A phenylalanine on a loop is the most distinctive residue of this site on the target, a thiamine-binding protein domain-containing protein from Actinomycetota. The binder is a nanobody.

Target sequence: MADITIEFTIEPFTDGAPGAHVTRAIEAVEALGISVEIGPFGSTVRVDETRAGEVLSALTTAAYANGATHVTIDTEKSASA

Starting nanobody: EVQLVESGGGVVQPGGSLRLSCAASGSTSGIRREYWYRQAAGIERELIATINRHGHTLYVDSVKGRFTISRDNSENTMYLQMNSLRAEDTGLYYCAAWVREGDDYYYYWGQGTLVTVSS

Here is the predicted structure of the unmutated complex.
């Protein structure tokens, strides 16, 4: 089984502290038992490929429910899986 | 590993324009996202614009409509077109990149280029 790296950004982009659309999305992913790396440049999840869809569903649902206007997602598979 | 070199900074009057460049070299095929930051004296470095490998752009409100980030993939160079410059845009402008190397991801920074907006 290969890992999937999911990089995502959630708009509107806010200076400084993230808004509810971001924090609720991160919380929804973490509620699945999956760690989110929150960086200064965006948020990243590394997850088994069988769980990647679950992560995408949780983050997009929570983001749009809490005021997101756009969600950008880039996924790619580990080379060494 | 990636090396980033900014250029194009200078002195310009309010209302003027500048175009900054960020030339990337090394393992540039791994670049997933690139950024422009700026730092005014006495302030923490702030993100102002970002572009991902697919061309999707985001801007902070203070530059939206005035600055445009773009990328020339054939030259591995990112640009920042800065129009309608204001005194508060004065600062040291840095580019940064989030780069995949193998199965790991790393951040790289340029050295910065100075932009001064004064009459």
């Amino acid at each position: 089984m290969a890992d999937i790296t999911i990089e995502f950004t959630i708009e509107p982009f806010t200076d400084g502290a993230p808004g509810a659309h971001v924090t609720r999305a991160i919380e929804a992913v973490e509620a699945l038992g999956i760690s989110v790396e929150i960086g200064p440049f965006g948020s990243t999840v590394r997850v088994d490929e069988t769980r990647a869809g679950e992560v995408l569903s949780a983050l997009t649902t929570a983001a749009y429910a809490n005021g997101a206007t756009h969600v950008t997602i880039d996924t790619e598979k580990s080379a060494s899986a | 590993e990636v090396q980033l070199v900014e250029s194009g900074g200078g002195v310009v009057q309010p209302g003027g324009s500048l175009r900054l460049s960020c030339a990337a070299s090394g393992s540039t095929s791994g670049i997933r996202r690139e950024y422009w930051y700026r730092q005014a004296a006495g302030i923490e470095r702030e993100l102002i614009a970002t572009i991902n490998r697919h061309g999707h752009t985001l801007y902070v409100d203070s530059v939206k409509g005035r600055f445009t980030i773009s990328r020339d993939n054939s030259e591995n160079t990112m640009y920042l077109q800065m129009n309608s410059l204001r005194a508060e845009d004065t600062g040291l402008y840095y580019c940064a990149a989030w780069v995949r190397e193998g199965d790991d991801y790393y951040y790289y920074w340029g050295q910065g280029t100075l932009v001064t907006v004064s009459s």

Numbering runs sequentially along each chain and follows no antibody scheme. All structures are computed rather than measured, as is every judgment of whether an edit strengthens, weakens or preserves binding.

That phenylalanine, target Phe41, starts out surrounded by the binder's Tyr35, Tyr37, Ala96, Tyr107 and Trp109. Nearby, the target's strands present threonines and the acids Glu7, Glu11, Asp74 and Glu76. Each mutant is made from, and compared with, the working design: the best nanobody so far.

## Mutant 1: positions 96 and 100

Changing alanine 96 to aspartate and arginine 100 to tyrosine, both in CDR3, gives a large predicted loss. Ala96 lies against target Phe41, while Arg100 pairs with target Glu76 and hydrogen-bonds to the Lys77 backbone. The mutant cannot be placed reliably, and either a buried charge or a missing salt bridge could be responsible.

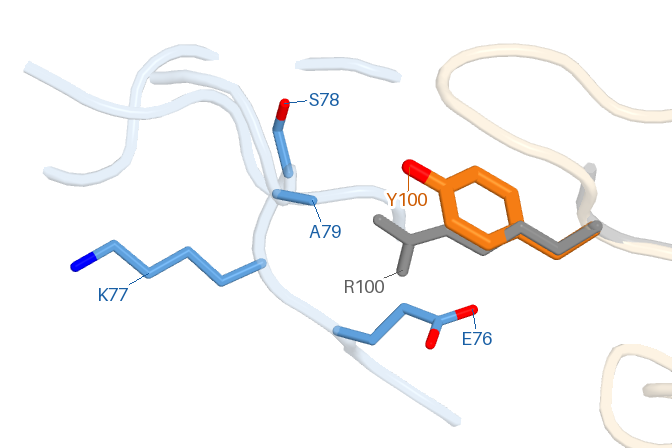
Arginine 100 to tyrosine, overlaid on the earlier pose, with the old side chain gray, the new one orange, and target Glu76, Lys77, Ser78 and Ala79 blue. The close-ups each come from a single predicted structure, whose polar contacts are dashed; the text counts only contacts that most of the models share.

## Mutant 2: position 56

Histidine 56 to tyrosine, in CDR2, leaves predicted affinity about the same. Both rings hydrogen-bond to target Glu11 and touch Thr72. Tyrosine also bonds to target His70, but added contacts need not bring a gain, and the edit is not kept.

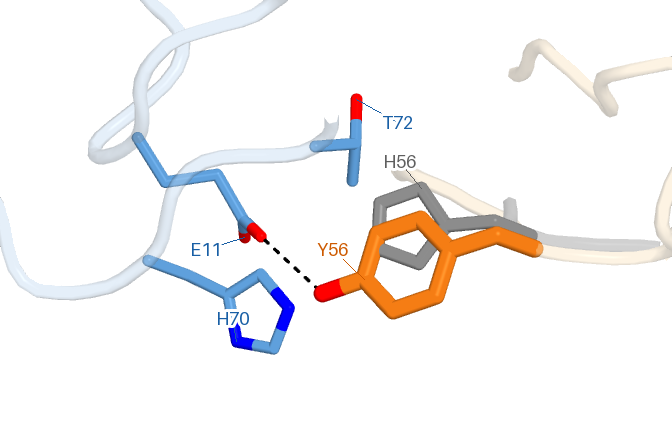
Histidine 56 to tyrosine beside target Glu11, His70 and Thr72.

## Mutant 3: positions 35 and 100

With tyrosine 35 to glycine and arginine 100 to glutamine, the nanobody is expected to be a much weaker binder. Glycine removes a CDR1 side chain that holds both the ring and backbone of target Phe41, and neutral glutamine cannot form a salt bridge with target Glu76. No dependable complex emerges, and either edit may contribute.

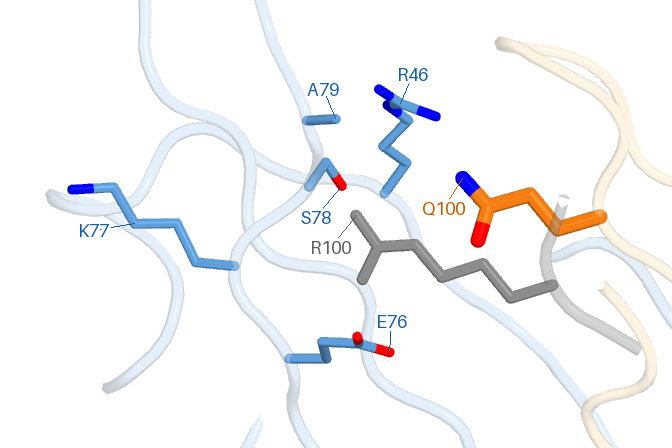
Arginine 100 to glutamine near target Arg46, Glu76 and Lys77.

## Mutant 4: position 33

Predicted affinity decreases on changing arginine 33 to histidine in CDR1. Arginine forms a salt bridge with target Glu7. Histidine, shorter and mostly uncharged, probably cannot replace it, though the mutant's placement is uncertain.

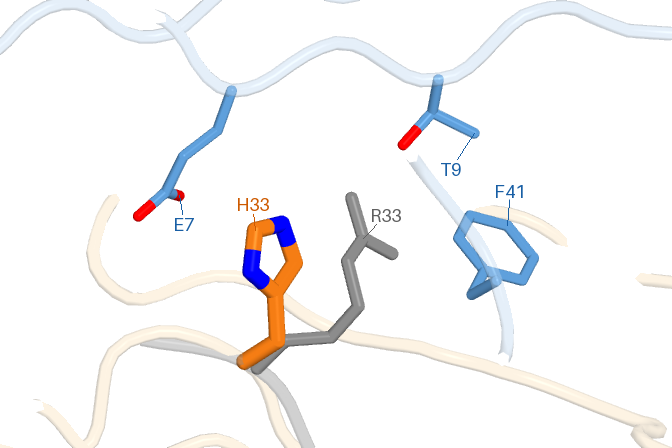
Arginine 33 to histidine with target Glu7, Thr9 and Phe41.

## Mutant 5: positions 32 and 58

Arginine 32 to proline in CDR1, with leucine 58 to tyrosine in CDR2, brings a large predicted loss. Arg32 pairs with target Glu76, and Leu58 rests on target Thr9 and Glu11. Proline removes a charge and may distort the loop, but there is no trustworthy model, and the edits' effects cannot be separated.

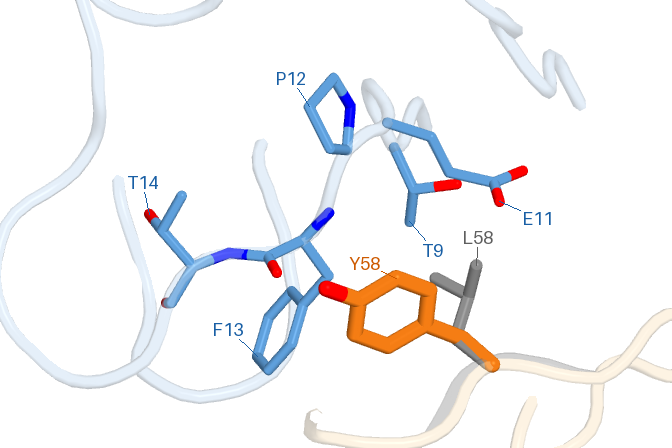
Leucine 58 to tyrosine, overlaid on the earlier pose, near target Thr9, Glu11, Pro12 and Phe13.

## Mutant 6: position 98

Tryptophan 98 to proline, in CDR3, sharply decreases predicted affinity. The broad indole covers target Glu7 and Thr44. Proline offers far less surface and constrains the backbone, which may be why no convincing complex appears.

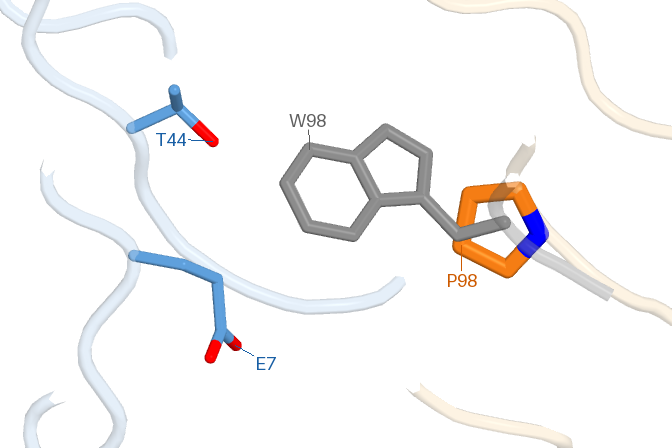
Tryptophan 98 to proline, overlaid on the earlier pose, beside target Glu7 and Thr44.

## Mutant 7: position 98 again

Changing tryptophan 98 to serine gives a predicted loss, though a smaller one. Its binding geometry is also unresolved. Serine lacks proline's rigidity, so together these mutants suggest that the indole's coverage of target Glu7 and Thr44 matters in itself.

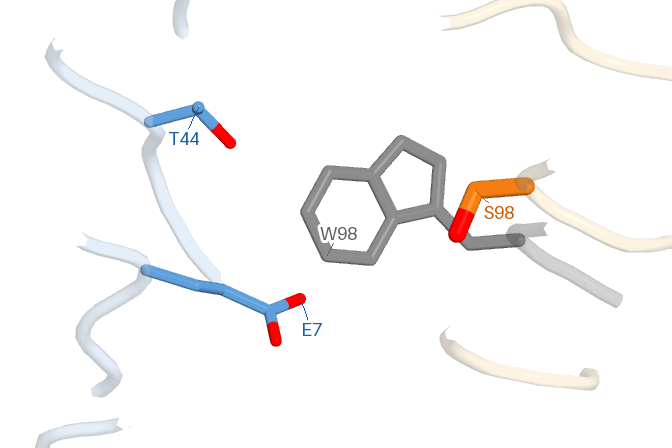
Tryptophan 98 to serine beside target Glu7 and Thr44.

## Mutant 8: position 107

With tyrosine 107 to glutamate, in CDR3, the mutant is expected to be a stronger binder and becomes the working design. Tyrosine touches target Phe41, whereas glutamate lies along both Pro40 and Phe41.

The nanobody also shifts. Its Arg32 takes over the salt bridge to target Glu7 from Arg33, which now hydrogen-bonds to target Thr9, while its Leu58 and Val60 give up some packing. The gain may owe as much to this rearrangement as to the local contact.

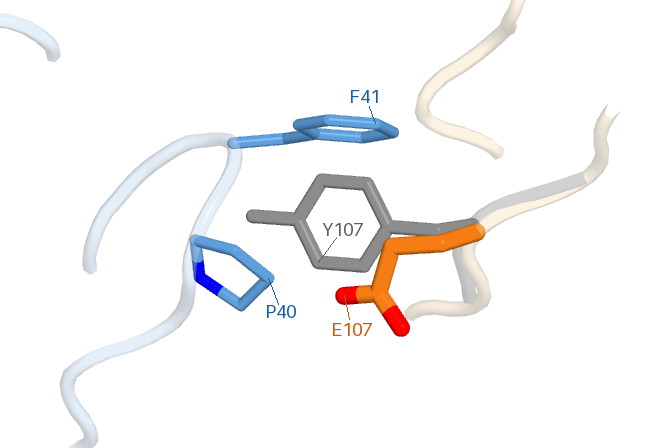
Tyrosine 107 to glutamate at target Pro40 and Phe41, with the old binder overlaid on the new pose.

## Mutant 9: positions 33 and 50

A large predicted loss follows from arginine 33 to serine with threonine 50 to tryptophan. Serine is probably too short to reach arginine's partners, target Thr9 and Glu11. In CDR2, Thr50 only grazes target Phe13, yet tryptophan may overfill the space. Without a reliable structure, both explanations stay open.

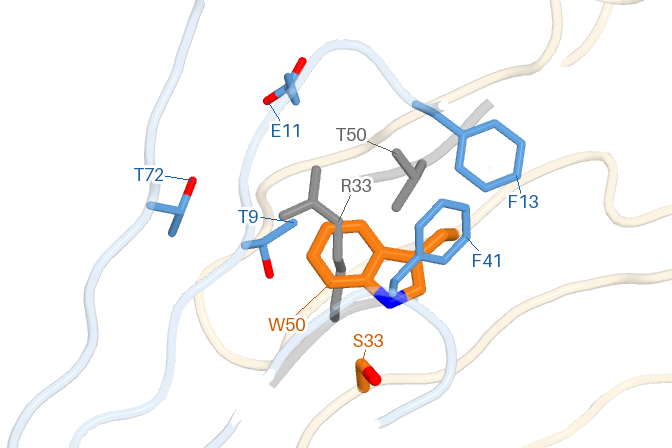
Arginine 33 to serine and threonine 50 to tryptophan near target Thr9, Glu11 and Phe13.

## Mutant 10: positions 56 and 58

On changing histidine 56 to arginine and leucine 58 to tyrosine, predicted affinity increases greatly, and both edits join the working design. Arg56 turns a hydrogen bond with target Glu11 into a salt bridge and also bonds to target His70. Where leucine touches only target Glu11, Tyr58 extends over Pro12 and Phe13 and hydrogen-bonds to the Phe13 backbone.

Neither edit can be credited alone. Tyr58 also appears in mutant 5, which casts suspicion on the proline there, although the backgrounds differ.

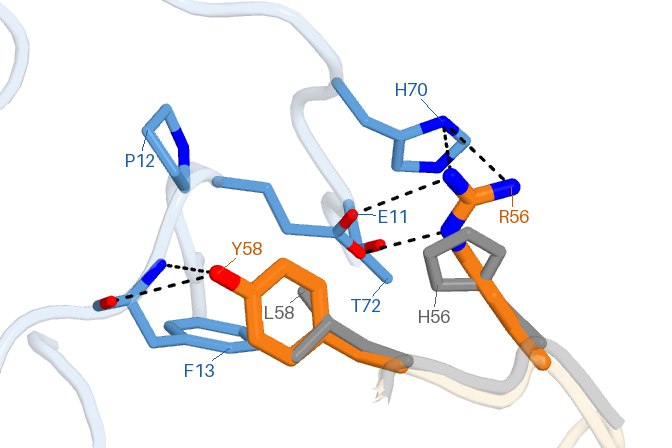
Histidine 56 to arginine and leucine 58 to tyrosine with target Glu11, Pro12, Phe13 and His70.

## Mutant 11: positions 103 and 105

Aspartate 103 to arginine and tyrosine 105 to lysine, in CDR3, are expected to make a much weaker binder. Asp103 pairs with target Arg46 and hydrogen-bonds to Ala79 and Ser80, while Tyr105 covers target Thr5, Glu7 and Thr44. The new contacts are uncertain, but repulsion from target Arg46 and loss of the ring are both plausible causes.

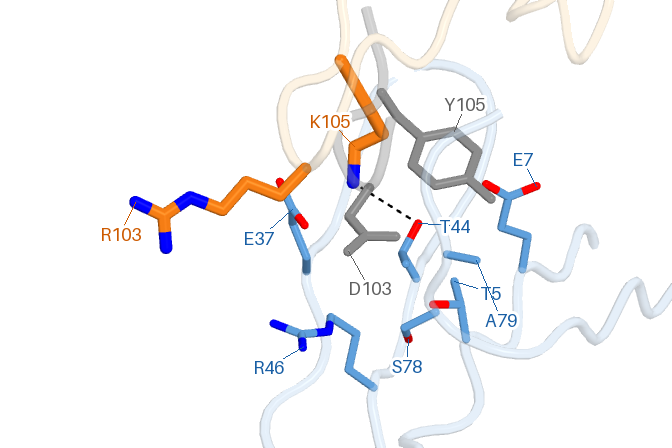
Aspartate 103 to arginine and tyrosine 105 to lysine near target Thr5, Glu7, Thr44 and Arg46.

## Mutant 12: position 52

Asparagine 52 to proline causes a large predicted loss. Asparagine merely brushes target Thr72, and proline makes no lasting contact, so the effect is probably indirect. The binder's His54 loses its bond to target Asp74, Arg33 its bond to Thr9, and Tyr58 its contact with Pro12, consistent with a distorted CDR2.

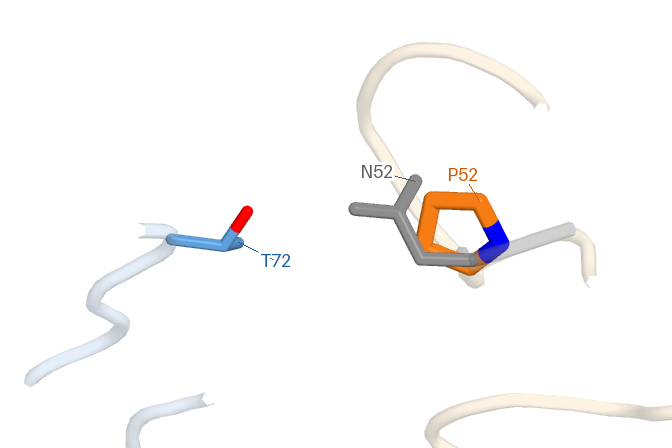
Asparagine 52 to proline near target Thr72.

## Mutant 13: position 107 again

Reverting glutamate 107 to tyrosine decreases predicted affinity steeply. Tyrosine keeps target Pro40 but leaves Phe41, which also loses its packing with binder Ala96 and Trp98 and its backbone bond to Tyr35. Glutamate seems to help its neighbors seat the target loop.

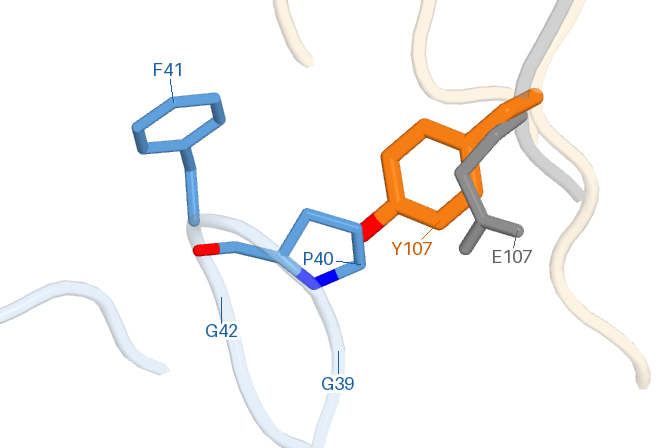
Glutamate 107 to tyrosine beside target Gly39, Pro40, Phe41 and Gly42.

## Mutant 14: position 32

Arginine 32 to lysine gives a predicted loss. Arginine bridges target Glu7, Asp74 and Glu76. Lysine misses Glu76, and binder His54 also loses its bond to Asp74. Since the charge is unchanged, arginine's broad guanidinium group is the likely advantage.

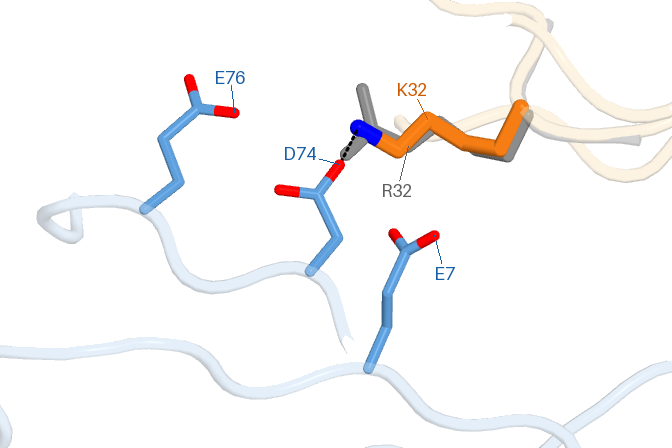
Arginine 32 to lysine among target Glu7, Asp74 and Glu76.

## Mutant 15: positions 35 and 50

Tyrosine 35 to phenylalanine with threonine 50 to isoleucine is predicted to be roughly neutral, and neither edit is kept. The new side chains still meet target Phe41 and Phe13, respectively. The hydrogen bond to the Phe41 backbone disappears, suggesting that the hydroxyl is dispensable, unless isoleucine compensates.

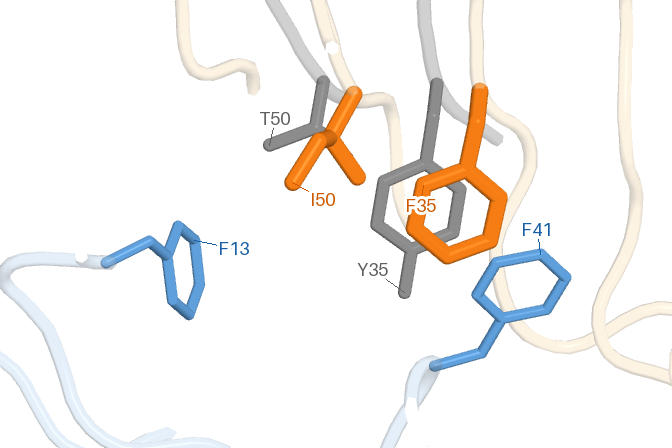
Tyrosine 35 to phenylalanine and threonine 50 to isoleucine with target Phe13 and Phe41.

## Mutant 16: position 96

Changing alanine 96 to valine is expected to yield a weaker binder. Both residues touch target Phe41, but with valine, binder Glu107 no longer reaches target Pro40. The branched side chain may crowd a snug pocket.

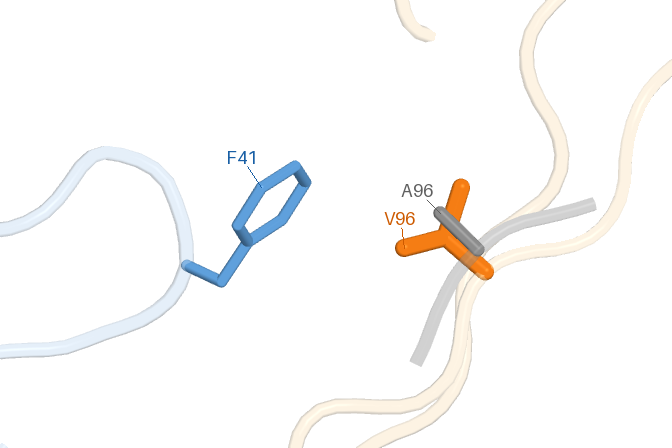
Alanine 96 to valine against target Phe41.

## Mutant 17: positions 32 and 52

With arginine 32 to histidine and asparagine 52 to tyrosine, predicted affinity decreases. His32 touches target Asp74 but makes none of arginine's salt bridges, and binder Asp104 comes close to the like-charged target Glu37. Tyr52 gains packing on target Thr9 and Thr72 and a hydrogen bond to Glu11, apparently without offsetting those changes.

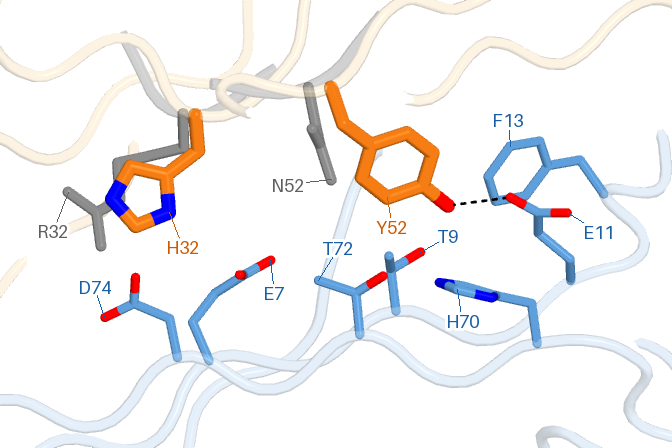
Arginine 32 to histidine and asparagine 52 to tyrosine near target Glu7, Thr9, Glu11, Thr72 and Asp74.

## What the target wants

The best design overall carries tyrosine 107 to glutamate, histidine 56 to arginine and leucine 58 to tyrosine. It is expected to be a much stronger binder than the starting nanobody, and its interface is modelled with confidence.

Final nanobody: EVQLVESGGGVVQPGGSLRLSCAASGSTSGIRREYWYRQAAGIERELIATINRHGRTYYVDSVKGRFTISRDNSENTMYLQMNSLRAEDTGLYYCAAWVREGDDYYEYWGQGTLVTVSS

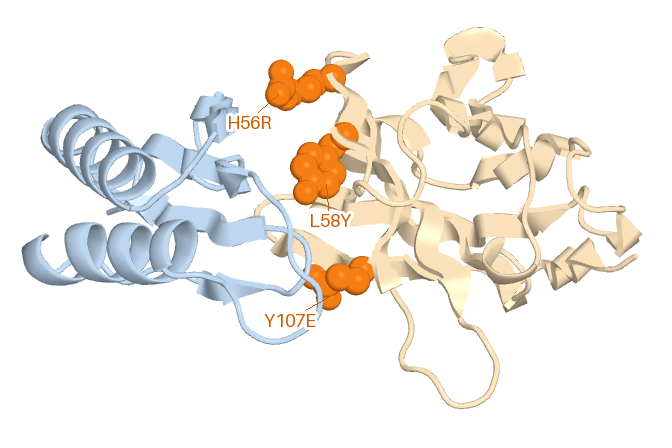
The final complex, with the target pale blue, the binder pale orange and the side chains that differ from the start as orange spheres.

Around target Phe41, the predictions favor a pocket of binder aromatics at 35, 37 and 109, with a small alanine at 96 and glutamate rather than tyrosine at 107. Facing the acidic strands, they favor arginines, especially at binder position 32, where even lysine falls short, and also at 33 and probably 100. Binder Arg56 and Tyr58 are favored as a pair against target Glu11, Pro12, Phe13 and His70.

In CDR3, the predictions favor a broad tryptophan at 98. Paired edits also suggest keeping the ring at 105 and the acid at 103, opposite target Arg46. The edits to avoid are those that put proline at 52 or 98, enlarge 96, strip away packing rings or break salt bridges without replacing them.